The target is a Peptidase M15A C-terminal domain-containing protein from Chloroflexota.

Target sequence: MQADAEPGATERAQPSGGDAGDSSDLVCRRPVEDYGRVTLNGETLNRRTLGMLETAMALYAGPADLKRVAQGSYTDAVEGSFGTHAGGGAVDLSIRNPAAPAERLYDEVPALLRALRQAGFAAWYRDWDEVFPGSVPHIHAIAVGDAELSPAARRQLDGPAGYFRGFNGLPLDPPVADAWGGPLVCPWMAEPVVDRGRR

Starting binder: MFSKEERKKMFREFFNEFLKQFEDKFPDAVKEILKIGNFNEYDFFQDPELWKDFRKFMKEKRKEHPDFFNYFRDEENFDDDTIFMH

All structures and effects described here come from a prediction model, not from measurement, and real binding may differ.

What does Lys8→Ala + Arg55→Lys do to the starting binder? Predicted affinity is lower. In the binder's third helix, Arg55 hydrogen-bonds to the backbone of target Glu130 and Val131, while lysine keeps only the contact with target Phe132. Losing arginine's branched hydrogen-bond donor is the likelier cause, since Lys8, in the first helix, has no steady contact to lose. The starting design remains the parent sequence, on which candidates are built until one improves on it.

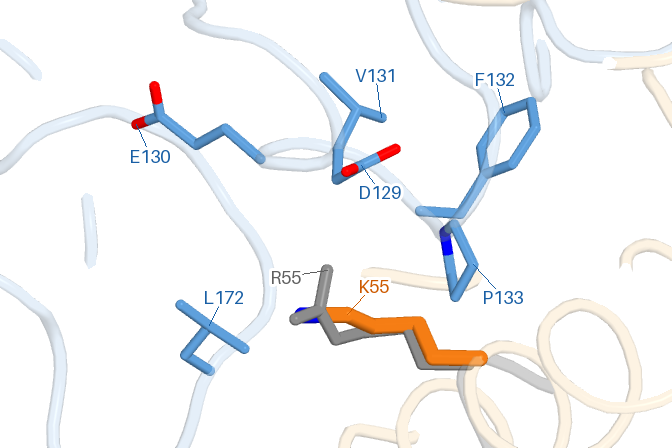
Arg55→Lys beside target Glu130, Val131 and Phe132, with the old side chain gray, the new one orange and target residues blue. Dashes in these pictures mark polar contacts in a single prediction; the discussion ignores those that don't recur across predictions.

How does the loop pair Asn38→Gln + Glu75→Leu fare? Predicted affinity is about the same, so neither mutation is kept. Gln38 still touches target Asp76 but lacks asparagine's hydrogen bond. Leu75 gives up a salt bridge to target Arg104, and its backbone bonds to target Arg96, which may compensate.

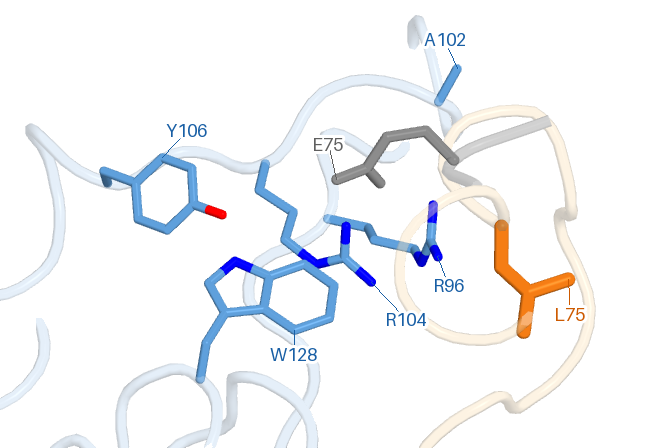
Glu75→Leu near target Arg96 and Arg104.

What follows from Trp51→Gln + Met85→Leu? By the model, the candidate is about as likely to bind, and the parent sequence stays. In the third helix, Gln51 retains target Pro171 but loses tryptophan's contacts with Phe82 and Val131. Leu85, in the binder's tail, leaves target Ala70, Asp92 and His138 for a patch including Phe82 and Val131, perhaps covering what the tryptophan vacates.

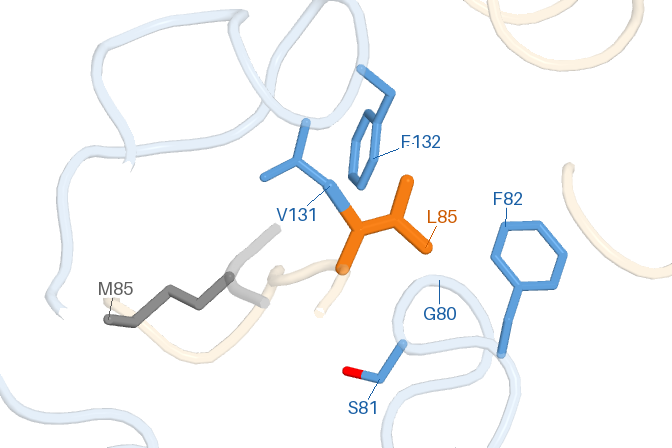
Met85→Leu near target Phe82, Val131 and Phe132, with the old binder laid onto the new pose.

What is the effect of Asn40→Leu + Phe54→Arg? The pair is predicted to weaken binding greatly and is discarded. The model cannot place this binder reliably, so its contacts are unknown. In the parent sequence, loop residue Asn40 hydrogen-bonds to the backbone of target Asp76 and Val78, and third-helix Phe54 lies against target Phe82 and Phe132. Leucine cannot make those bonds, and a charged arginine would plausibly suit that hydrophobic site poorly.

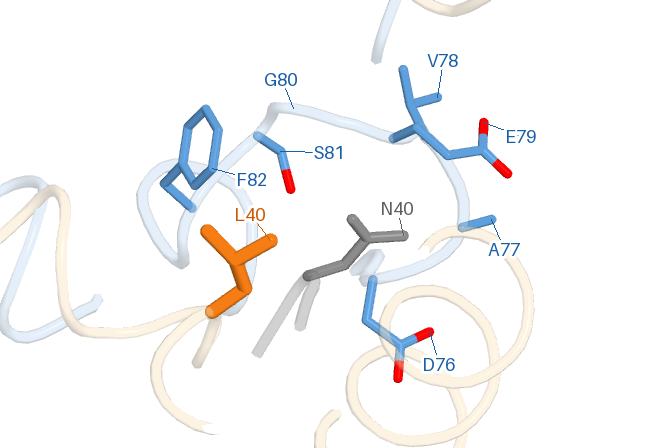
Asn40→Leu near target Asp76 and Val78, with the variant laid onto the earlier design's pose.

How does Asn40→Leu + His86→Trp compare with the parent sequence? Predicted binding is essentially unchanged, and the pair is set aside. Leu40 trades hydrogen bonds for contact with target Asp76, Glu79 and Phe82. At the binder's C-terminus, the larger Trp86 keeps target Val131 and also reaches Phe82, Leu170 and Pro171, possibly offsetting that loss.

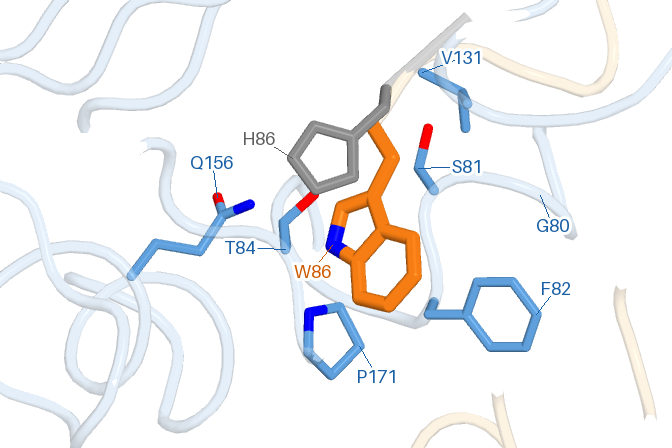
His86→Trp among target Phe82, Thr84, Val131 and Pro171.

And Asn40→Leu + Glu75→Asp? Predicted affinity stays level, so the parent sequence stands. Leu40 rests against target Asp76 and Glu79, while Asp75 keeps its negative charge and pairs with both target Arg96 and Arg104. With Leu40 tolerated in two candidates, Phe54→Arg becomes the main suspect for the earlier drop.

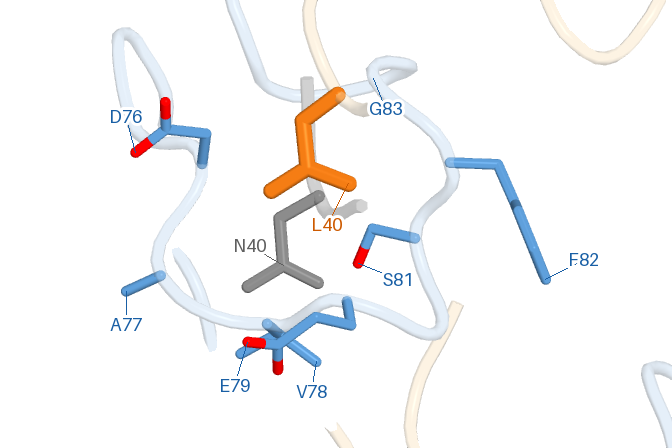
Asn40→Leu beside target Asp76 and Glu79.

What happens with Tyr42→Trp + Phe54→Tyr? The model finds the complex about equally stable, and neither mutation is retained. Loop position 42 only grazes target Phe82 with either ring. Tyr54 preserves the contacts with target Phe82 and Phe132, suggesting that an aromatic ring serves here with or without a hydroxyl.

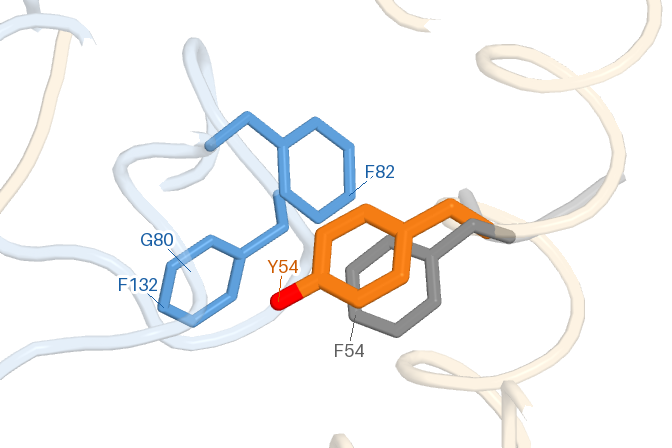
Phe54→Tyr beside target Phe82 and Phe132.

How does the binder respond to Asn40→Phe + Phe69→Met? It is predicted to bind far worse, so both are dropped. Phe40 meets target Glu79 and Phe82 but lacks asparagine's side-chain hydrogen bonds. In the fourth helix, flexible Met69 only brushes target Gly134, where the flat ring sat, and binder Arg55 loses contact with target Phe132 and Pro133. Either mutation could be responsible.

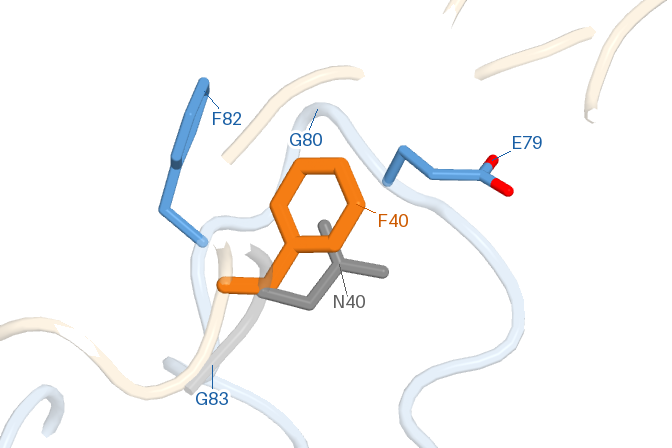
Asn40→Phe near target Glu79 and Phe82, with the old binder laid onto the new pose.

What comes of Phe45→Val + Glu75→Gln? Predicted affinity is much lower, and the candidate is discarded. The binder's loop residue Phe45 spans target Phe82, Thr84 and Pro171, whereas the short valine touches Pro160 and Pro171. Neutral Gln75 loses the salt bridge to target Arg104, but Leu75 did so without an overall penalty, which points toward position 45.

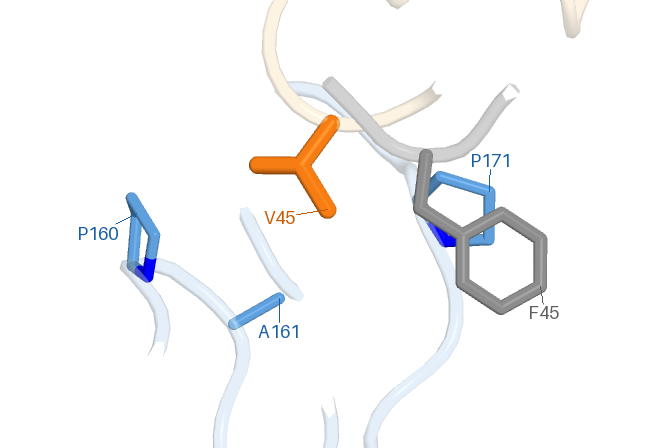
Phe45→Val near target Pro160 and Pro171, with the old binder laid onto the new pose.

Where does Tyr42→Phe + Met58→Phe leave the design? It is predicted to bind better and becomes the parent sequence. In the third helix, Phe58 contacts target Phe132 and Pro133 as methionine did, and a rigid aromatic ring may fit them more snugly. Phe42 has no steady contact, while binder Asp79 and Asp80 gain hydrogen bonds to target Arg96 and Ser94, respectively. The credit cannot be assigned to either mutation alone.

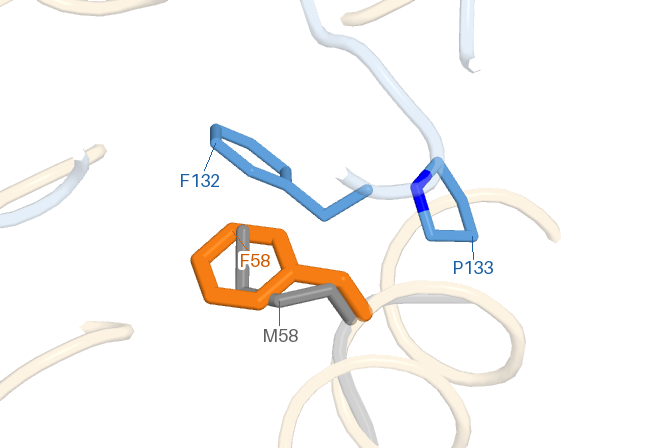
Met58→Phe against target Phe132 and Pro133.

What does Phe45→Ser + Phe78→Tyr do to this parent sequence? The pair is predicted to destabilize the complex severely and is not kept. Small, polar Ser45 holds only target Pro171, losing Phe82, Thr84 and Gln156. In the binder's long C-terminal loop, Tyr78 stays against target Pro101 and Ala102, so the missing hydrophobic bulk at 45 is the more plausible cause.

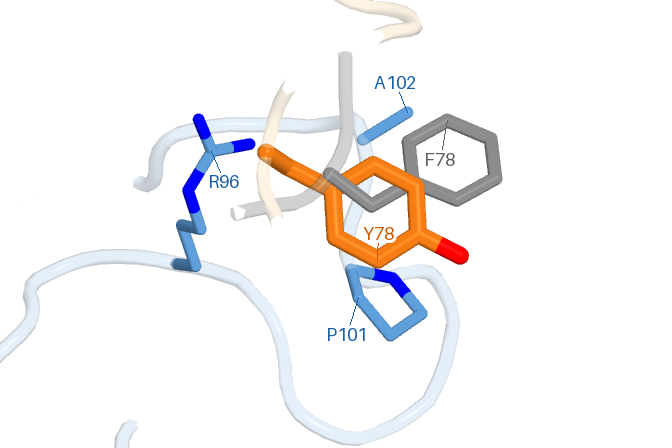
Phe78→Tyr beside target Arg96, Pro101 and Ala102.

What about Asn40→Phe + Phe78→Glu? Predicted affinity hardly moves, leaving the parent sequence in place. Asn40 now merely touches target Asp76, so phenylalanine has little to disrupt. Glu78 keeps target Pro101 and Ala102, and its backbone bonds to Arg68 instead of Arg96. Position 78 apparently needs no ring.

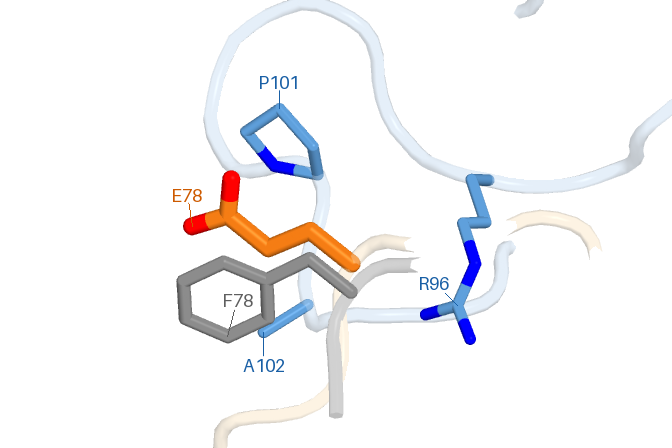
Phe78→Glu near target Arg96, Pro101 and Ala102.

How does Phe45→His + Asn77→Tyr turn out? By the model, it is far less likely to bind, and it is dropped. His45 hydrogen-bonds to the backbone of target Gly169 and retains Pro171 but loses Phe82, suggesting that a polar ring is a poor substitute. Loop residue 77 also loses its backbone bond to target Arg96, which may contribute.

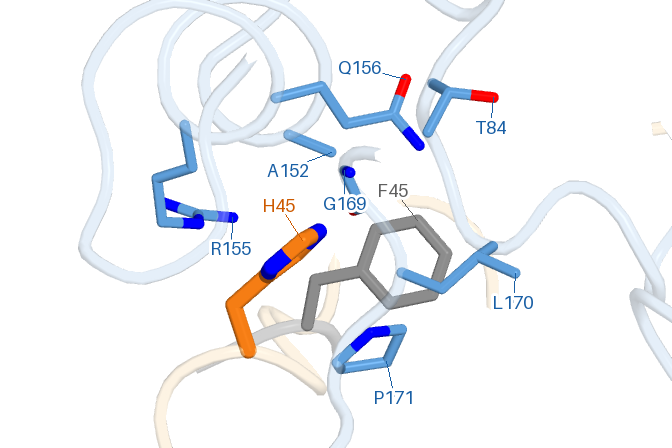
Phe45→His near target Gly169 and Pro171.

What is the result of Asn77→Leu + Thr82→Val, both in the binder's C-terminal loop? Predicted affinity is lower, so the parent sequence stays. Leu77 preserves the backbone bond to target Arg96. Valine resembles threonine in shape but has no hydroxyl to bond with the backbone of target Ala70, and it loses steady contact with both Ala70 and Gln71. That hydroxyl probably helps secure the loop.

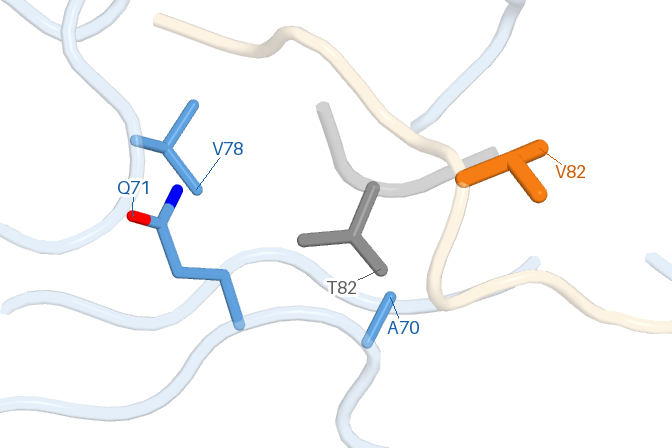
Thr82→Val near target Ala70 and Gln71.

How does Phe45→Leu + His86→Lys perform? It is predicted to bind about as well and is not carried forward. Unlike valine, serine and histidine, Leu45 keeps target Phe82, suggesting that this hydrophobic contact matters most there. Lys86 retains target Val131 and Leu170 and a backbone bond to His138, though it loses histidine's hydrogen bond to Gln156.

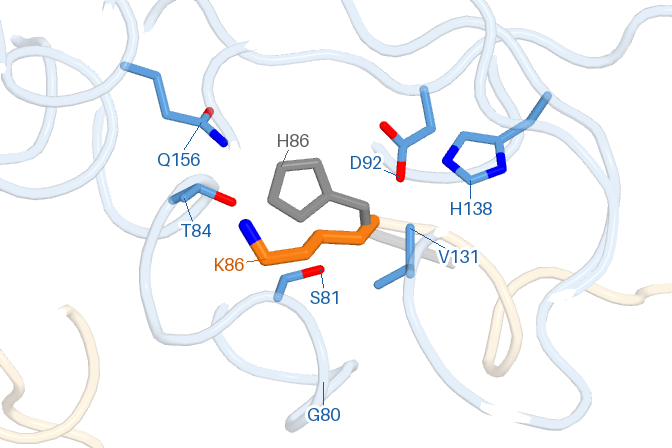
His86→Lys near target Ser81, Val131 and His138.

What changes with Asn38→His + Phe69→Leu? The model predicts weaker binding, and neither is kept. Position 38 only skims target Asp76 before and after. Leu69, like Met69, makes scant contact with target Gly134, and binder Arg55 again loses target Phe132. A flat ring may lie better against glycine's exposed backbone, although neither mutation at 69 is tested alone.

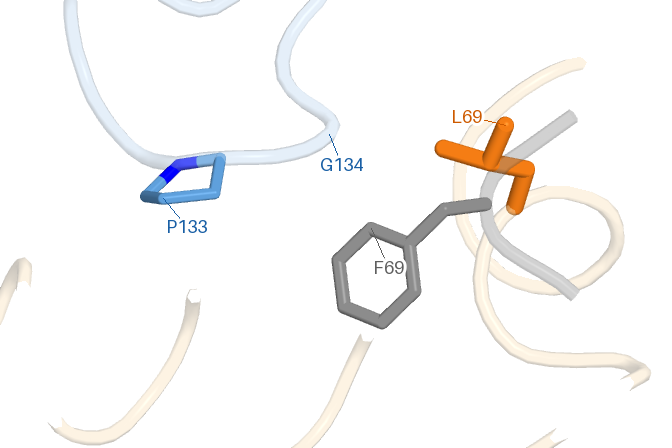
Phe69→Leu near target Pro133 and Gly134.

What does the model make of Trp51→Tyr + His86→Asp? The pair is predicted to strengthen binding, and this candidate becomes the parent sequence. Tyr51 gives up target Phe82 but keeps Pro171 and Leu172, adds Leu170, and hydrogen-bonds to the backbone of Val131. Asp86 forms a salt bridge with target Arg126 and a hydrogen bond with His138, despite lying near the like-charged Asp92. Both mutations add plausible polar anchors, and their shares cannot be separated.

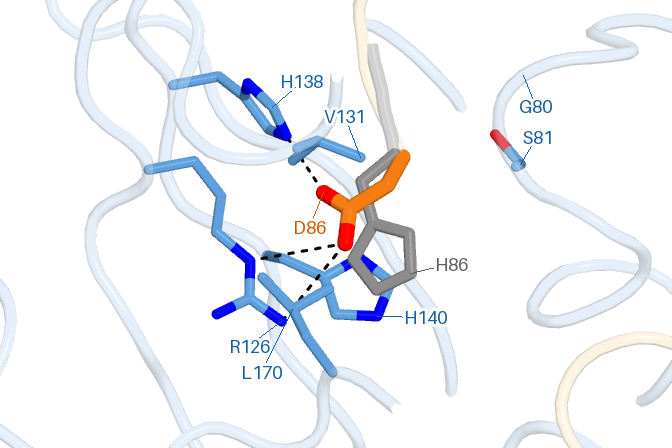
His86→Asp among target Arg126, His138 and His140.

What effect has the loop pair Gly37→Lys + Asp43→Glu? Predicted affinity is about unchanged, and the parent sequence is retained. Lys37 finds no steady partner where glycine grazed target Asp76. The longer Glu43 loses aspartate's contact with target Ala152 and its salt bridge to Arg155, but binder Gln46 gains a hydrogen bond to that arginine, perhaps making up for it.

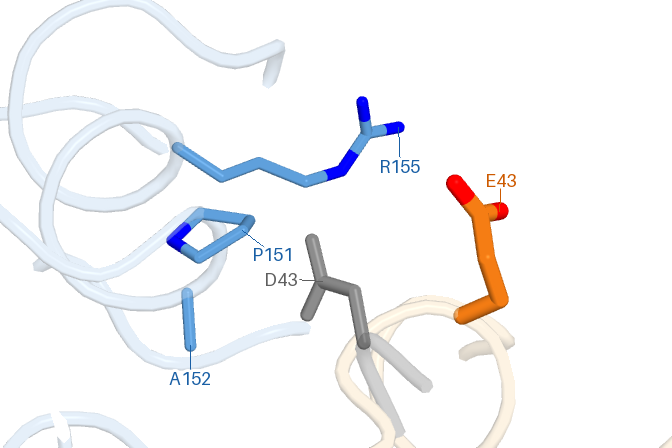
Asp43→Glu near target Ala152 and Arg155.

The best design carries Tyr42→Phe + Trp51→Tyr + Met58→Phe + His86→Asp. It is predicted to bind far better than the starting binder, and the model is confident in its interface.

Final binder: MFSKEERKKMFREFFNEFLKQFEDKFPDAVKEILKIGNFNEFDFFQDPELYKDFRKFFKEKRKEHPDFFNYFRDEENFDDDTIFMD

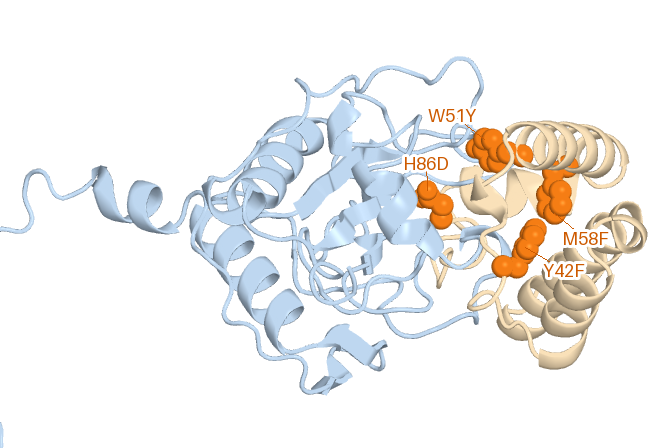
The whole final complex, with the target pale blue, the binder pale orange and side chains that differ from the start as orange spheres.

The predictions favor a binder that covers target Phe82, Phe132, Pro133 and Pro171 with hydrophobic side chains: phenylalanine or leucine at binder position 45, an aromatic ring at 54 and phenylalanine at 58, with Phe69 also worth keeping. They favor polar groups that meet the target's backbone, namely binder Tyr51, Arg55 and Thr82, and a terminal Asp86 facing target Arg126. Binder positions 40, 75 and 78 appear more tolerant.

Although every mutation comes paired with another, the predictions argue against small or polar residues at binder position 45, arginine at 54, lysine at 55, aliphatic replacements at 69 and removing the hydroxyl at 82.